# Nanobody replacements against a glutamyl-tRNA reductase dimerisation domain

An arginine projects from a helix at the heart of this site, between a hydrophobic stretch and a run of acidic residues. The target is a cyanobacterial (Cyanophyceae) protein containing a glutamyl-tRNA reductase dimerisation domain.

Target sequence: MDDLKAVVAQNQESRRRIAQEAEGLLEEESEAFDVWLRSLETVTTISCLRDKIETIREQELEKALSRLGSEFAEKHQEVIEALTRGIVNKILHDPMVQLRAQQDVEARRRCMQTLQMLFNLDVEELFS

Starting nanobody: EVQLVESGGGLVQAGGSLRLSCVASGIIIGLAYIAWYRQPPGNERDWVATISPRSIRYADSVKGRFTVSRDNAKNTLYLQMNSLEPEDTATYYCWDGYWDIWGQGTLVTVSS

The two are predicted to dock like this:
């Protein structure tokens, strides 16, 4: 009788230890998944932002070239285009450095949500 | 660690074709904003093409001759270059718009 109760108690203790180890492993995987998911949101938000900025750059470049006249525009189109790209890249340089340096996951998420709101980005279509 | 590695460059005659590859690590290429740039000898880097989840864009100088594509399973970006001209001679780089990183480049030489 006492030997059977001791064996049952030992098995119950072992099951508790295994359950505690499994819970720790699941918790670590959940944290890793959250980090991965937030990284995915960051990449998609920035991709959408750059697409929107590129569309604006193209439209304004076309307007400018049209107003300069076809001969002048064709002669200088590549230099003017490079100017517009240089402006975009310089404006975006500091924000991208700051976003990459932000290690606070919740602060970065808030930045992404703010960018989505301010620039009217639709990141949901990237998953369709 | 985020990394881009270009390959596929070489010597090709004018009118020929070449396909460049950019293998990505630490980013998901199907969701990224990635571009091809090229740097002719003695000159600055020039934009060639950009691919994002929603769009593909080309510089006027390469439209109709170059095609960007990706293989999400291999996490690889491609640049198919057809009807090559000596003016296409350059070191070609891929660039990621979020991480602001460049690959090491792959040299393309187009002989006349």
């Amino acid at each position: 009788m006492d030997d059977l109760k001791a064996v049952v108690a030992q098995n119950q203790e072992s099951r508790r230890r295994i359950a505690q180890e499994a819970e720790g492993l699941l918790e670590e995987e959940s944290e890793a998944f959250d980090v991965w998911l937030r990284s995915l949101e960051t990449v998609t938000t920035i991709s959408c932002l750059r697409d929107k900025i590129e569309t604006i750059r193209e439209q304004e470049l076309e307007k400018a070239l049209s107003r300069l006249g076809s001969e002048f525009a064709e002669k200088h189109q590549e230099v003017i285009e490079a100017l517009t790209r240089g402006i975009v890249n310089k404006i975006l340089h500091d924000p991208m450095v700051q976003l990459r340096a932000q290690q606070d996951v919740e602060a970065r998420r808030r930045c992404m949500q703010t960018l989505q709101m301010l620039f009217n980005l639709d990141v949901e279509e990237l998953f369709s | 660690e985020v990394q881009l590695v270009e390959s596929g460059g070489g010597l090709v005659q004018a009118g020929g074709s070449l396909r460049l590859s950019c293998v990505a690590s630490g980013i998901i290429i199907g969701l990224a904003y990635i571009a091809w740039y090229r740097q002719p000898p003695g000159n600055e880097r020039d934009w060639v093409a950009t691919i994002s989840p929603r769009s593909i864009r080309y510089a006027d100088s390469v439209k109709g001759r170059f095609t960007v594509s990706r293989d999400n399973a291999k996490n690889t970006l491609y640049l198919q270059m057809n009807s090559l001209e000596p003016e296409d001679t350059a070191t070609y780089y891929c660039w990621d718009g979020y991480w602001d990183i460049w690959g090491q480049g792959t040299l393309v030489t187009v002989s006349s």

Structures and binding changes alike come from computational modelling, not measurement. Numbering runs sequentially along each chain. Replacements are always in the nanobody, and each mutant is compared with the baseline, the best design so far.

## D100Y

The predicted verdict on D100Y is strongly detrimental. In CDR3, the aspartate only grazes target H93 and R100. Tyrosine reaches target R50, N89, L92 and M96 as well, but the nanobody shifts and CDR1 loses its backbone hydrogen bonds to target S47. Accommodating the ring seems to cost more than it returns.

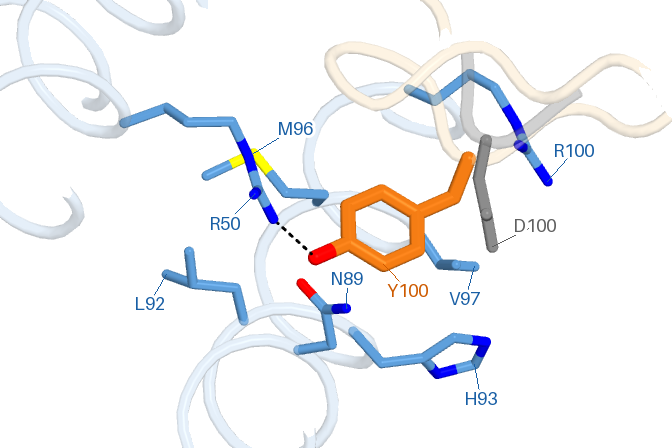
D100Y near target R50, H93 and R100, with the old side chain gray, the new one orange and target residues blue. The close-ups each come from a single predicted structure, whose polar contacts are dashed; the discussion ignores those that don't recur across predictions.

## P53Y and R57N

With P53Y and R57N, predicted binding weakens sharply. In the baseline's CDR2, P53 rests against target L126 and R57 forms salt bridges with target D51 and E58. The mutant has no reliable placement, so added bulk and lost charge both remain suspects.

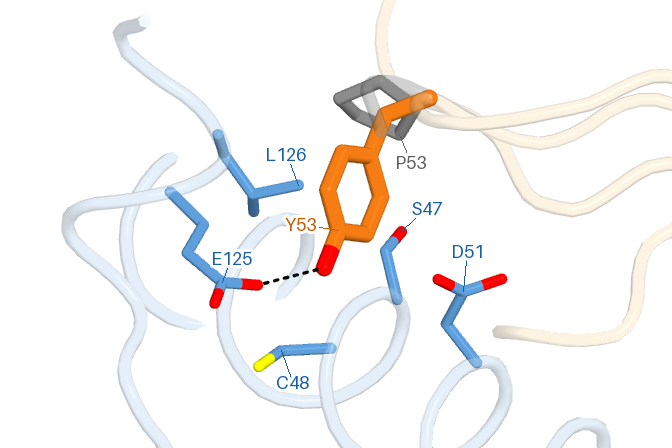
P53Y beside target S47, D51 and L126.

## I28M

Modelled against the target, I28M shows essentially no change in affinity. This CDR1 position trades packing against target W36 for a faint touch on L40, and stays hydrophobic. The baseline keeps isoleucine.

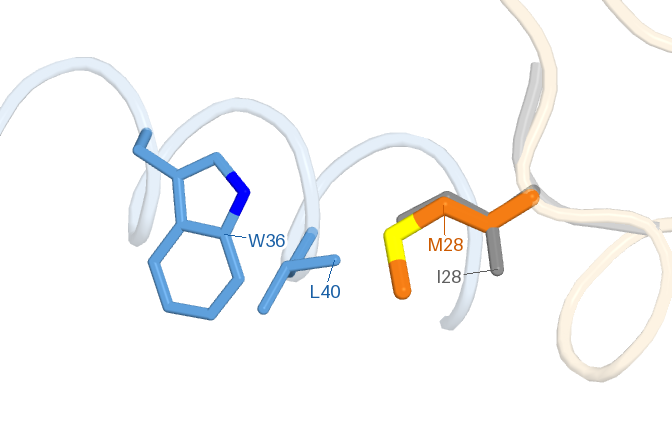
I28M with target W36 and L40.

## Y98V

Relative to the baseline, Y98V makes the predicted interaction stronger. The CDR3 tyrosine contacts target T42, I46 and R100. Valine gives up R100 but adds V43, while nanobody W99 picks up target T42 and R108. A compact side chain probably lets the loop settle better against the helix. Y98V joins the baseline.

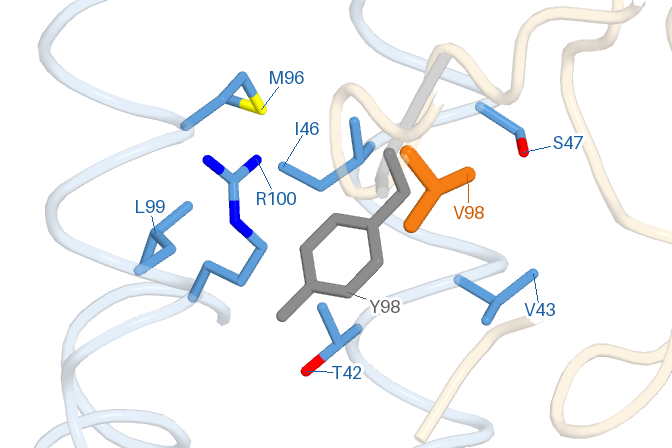
Y98V among target T42, V43, I46 and R100.

## I28M and I34M

I28M with I34M comes out as beneficial in the model. In CDR1, I28 now only brushes target W36, L40 and V43, whereas methionine sits against W36. Position 34 has no lasting target contact either way, though nanobody W99 gains target L99. I28M alone was neutral on the earlier baseline and I34M is untested alone, so neither can take the credit. Both carry forward.

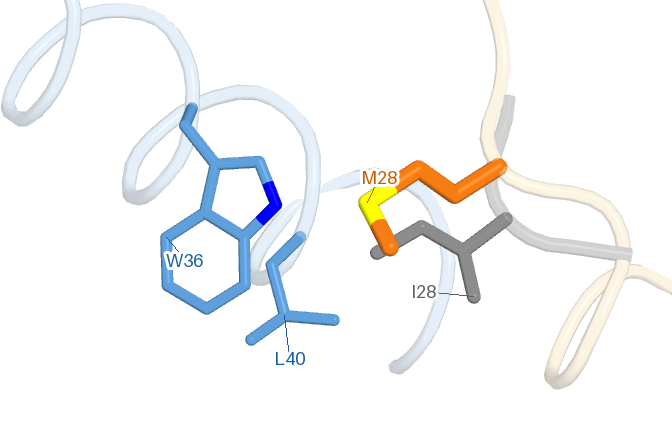
I28M beside target W36 and L40.

## R54K and G97S

With R54K and G97S, computed binding weakens. In CDR2, lysine retains the arginine's contacts, including a salt bridge to target E125. In CDR3, serine contacts target R50 and bonds to R100, but loses glycine's backbone hydrogen bond to R50. That makes G97S the likelier culprit, although it isn't isolated.

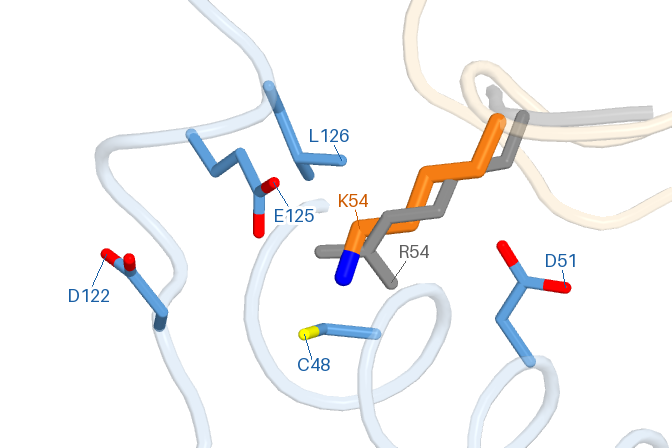
R54K near target D51, E125 and L126.

## G30L

G30L brings a predicted gain in affinity. The CDR1 glycine has no stable partner, while leucine lies against target L40, and nanobody M28 gains target V43. Covering more of this greasy helix face plausibly explains the gain. G30L enters the baseline.

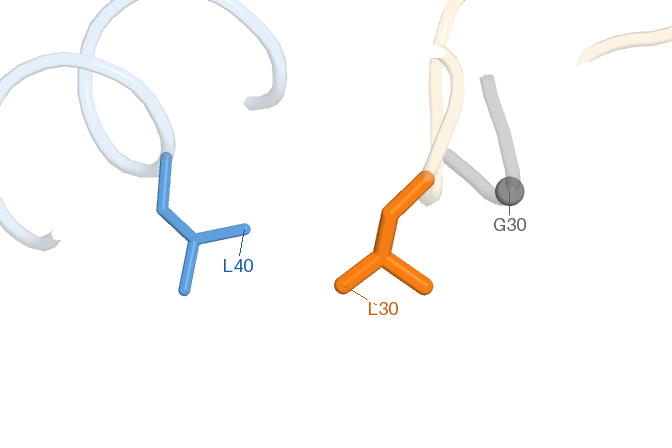
G30L next to target L40.

## V98Y

The reversion V98Y makes the modelled interaction much weaker. Valine sits against target V43 and I46. Tyrosine recovers T42 and R100, but nanobody W99 loses target T42 and R108, and nanobody D100 loses its hydrogen bond to target H93. The ring apparently makes its contacts at its neighbours' expense.

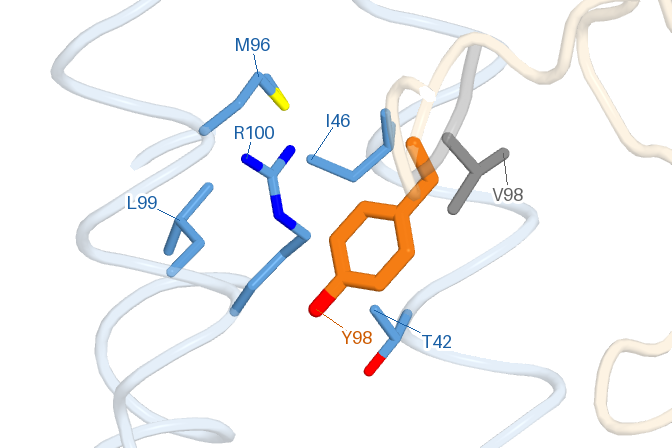
V98Y near target T42, I46 and R100, with the old binder laid onto the new pose.

## R57I and W99T

The model finds R57I with W99T highly detrimental. Isoleucine still touches target E54 but cannot form the arginine's salt bridges to E54 and E58. The CDR3 tryptophan spans target T42, L99, R100 and R108, of which threonine keeps only R100. Either loss could account for the drop.

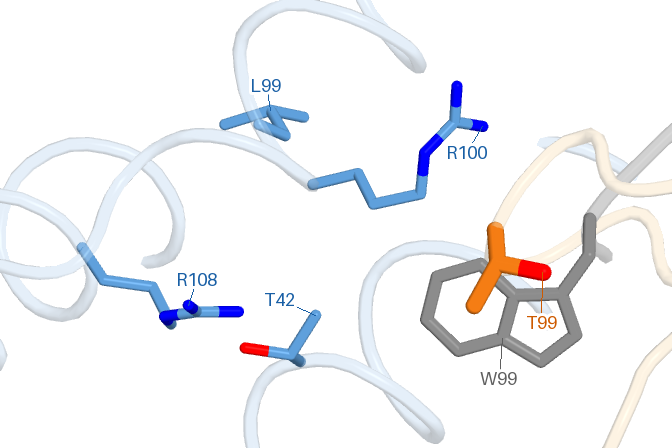
W99T with target T42, L99, R100 and R108.

## Y33R and R57L

With Y33R and R57L, expected binding falls steeply. Y33 in CDR1 lies across target S47, R50 and D51, with a backbone hydrogen bond to S47. Arginine gives up S47 and forms salt bridges with target D51 and E54, while leucine at 57 loses those to E54 and E58. Moving the positive charge evidently doesn't compensate, though the two effects can't be separated.

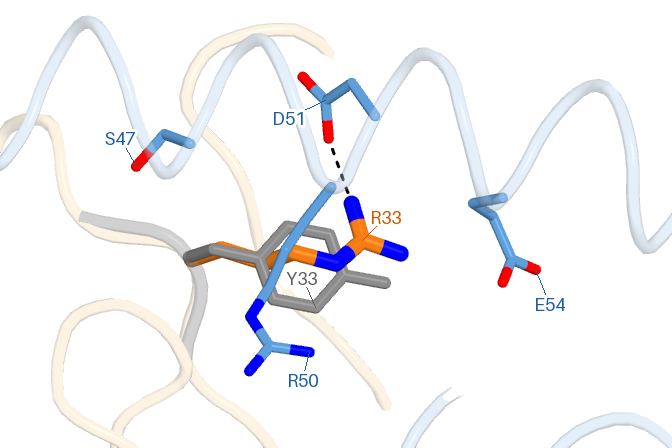
Y33R facing target S47, R50, D51 and E54.

## G97E

G97E shows a large computed loss in affinity. Glycine's backbone hydrogen-bonds to target R50, and glutamate might seem a natural partner for that arginine, yet the model finds no convincing binding mode. There may simply be no room for a side chain.

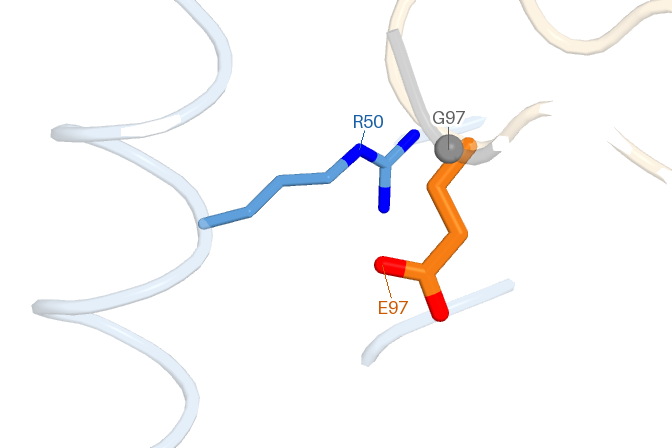
G97E beside target R50.

## G97Y

Against the baseline, G97Y makes the predicted interaction far weaker. Again, no trustworthy arrangement replaces the glycine's bond to target R50. With both acidic and aromatic replacements faring badly, space or backbone geometry looks more important than charge.

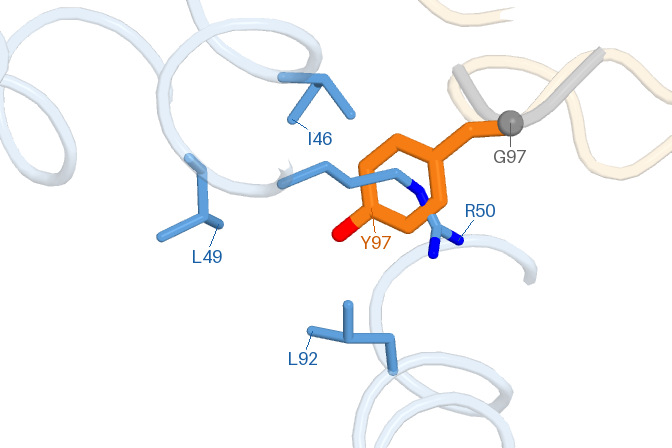
G97Y near target I46, L49, R50 and L92, with the mutant laid onto the earlier design's pose.

## L30N and D100E

The computed verdict on L30N with D100E is detrimental. Asparagine loses the leucine's contact with target L40, and nanobody M28 leaves target S39, L40 and V43. Glutamate keeps the aspartate's contacts with target H93 and M96 and adds salt bridges to R50 and R100. The lost CDR1 packing may outweigh those, but D100E is untested alone.

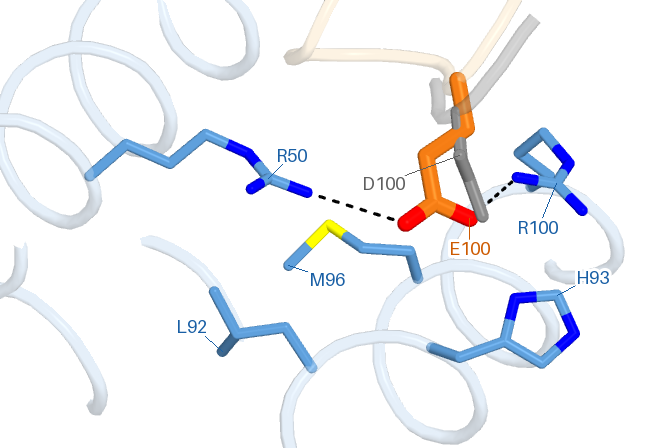
D100E among target R50, H93, M96 and R100.

## S55A and G97S

With S55A and G97S, modelled binding declines. Alanine removes only a marginal CDR2 contact with target D51. Serine again touches target R50 without glycine's backbone hydrogen bond. Both G97S mutants share that loss, which suggests, without proving, that even a small side chain is costly here.

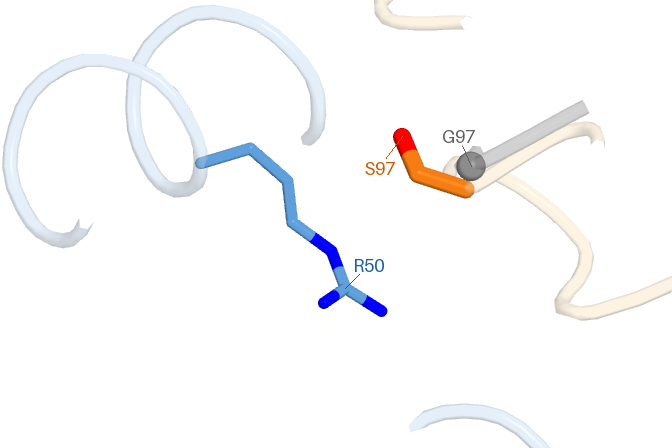
G97S beside target R50.

## R54S

R54S leaves predicted affinity about unchanged. Serine gives up the arginine's salt bridge to target E125 and its hydrogen bond to the D122 backbone, but bonds to target D51 through both backbone and side chain. The lost contacts may be dispensable, or offset by the new bond. The baseline keeps R54.

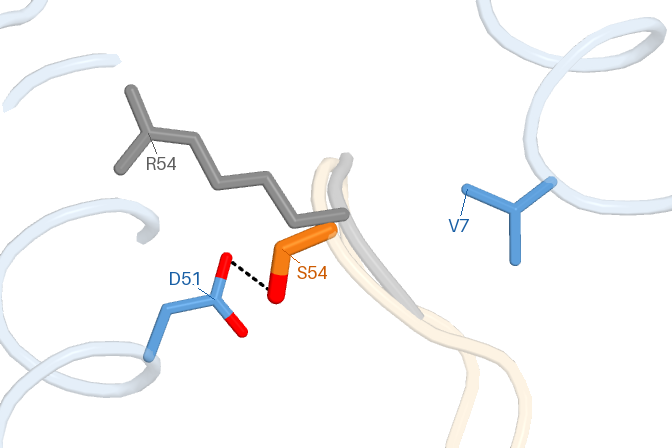
R54S near target V7 and D51, with the old binder laid onto the new pose.

## Y33D

Relative to the baseline, Y33D makes the computed interaction much weaker. The nanobody adopts a different pose, with aspartate meeting target R85 and N89 instead of the tyrosine's S47, R50 and D51. Losing the ring and bringing an acid near target D51 could both disfavor the original fit.

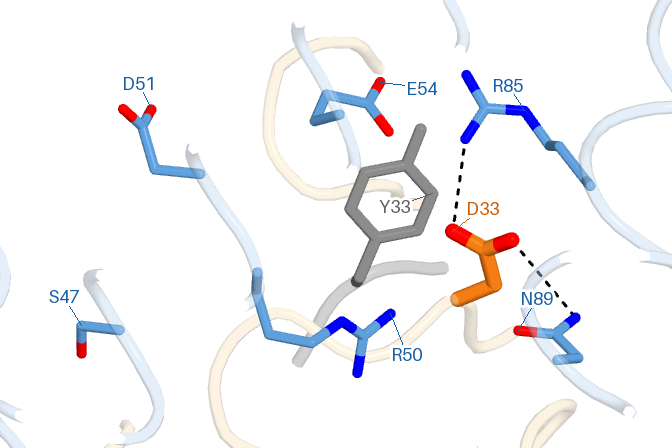
Y33D with target S47, R50, D51, R85 and N89.

## S52T and P53I

S52T with P53I is predicted to be detrimental. In CDR2, threonine loses the serine's hydrogen bond to target D51, and isoleucine keeps target L126 but trades S47 for F127. The pose shifts, and nanobody L31 loses target T44 and S47. Either branched side chain might be distorting the loop.

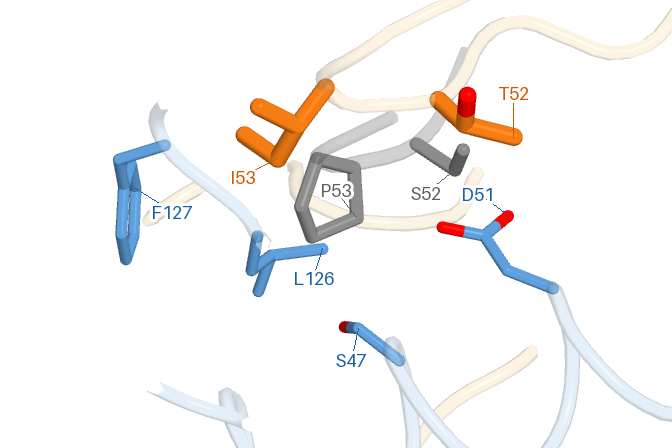
P53I and S52T near target S47, D51, L126 and F127.

## What this target wants

The best design carries I28M, G30L, I34M and Y98V, and its predicted binding is far better than that of the start.

Final nanobody: EVQLVESGGGLVQAGGSLRLSCVASGIMILLAYMAWYRQPPGNERDWVATISPRSIRYADSVKGRFTVSRDNAKNTLYLQMNSLEPEDTATYYCWDGVWDIWGQGTLVTVSS

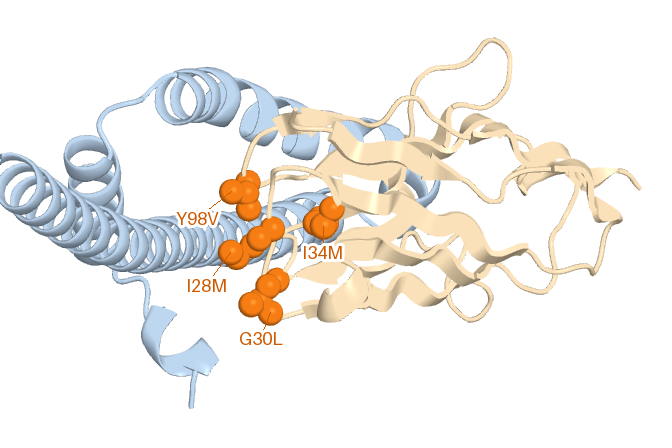
The final complex, with the target pale blue, the nanobody pale orange and side chains that differ from the start as orange spheres.

The predictions favor hydrophobic coverage of target L40, V43, T44 and I46, supplied by nanobody M28, L30 and L31, plus a compact valine at 98. Beside it, nanobody W99 spreads over target L99, R100 and R108, and nanobody D100 hydrogen-bonds to target H93.

Around the central arginine, target R50, they favor glycine at 97 and tyrosine at 33, with CDR1 backbone bonds to target S47 intact. On the acidic side, the favored arrangement has nanobody S52 bonding to target D51, P53 against target L126, and R57 pairing with target E54 and E58, although those positions were only changed in double mutants. Position 54 tolerates serine.

The models argue against tyrosine at 98 or 100, side chains at 97, charge at 33 and removing the charge at 57. Above all, be wary of new contacts that come with a shifted pose or displace neighbouring residues.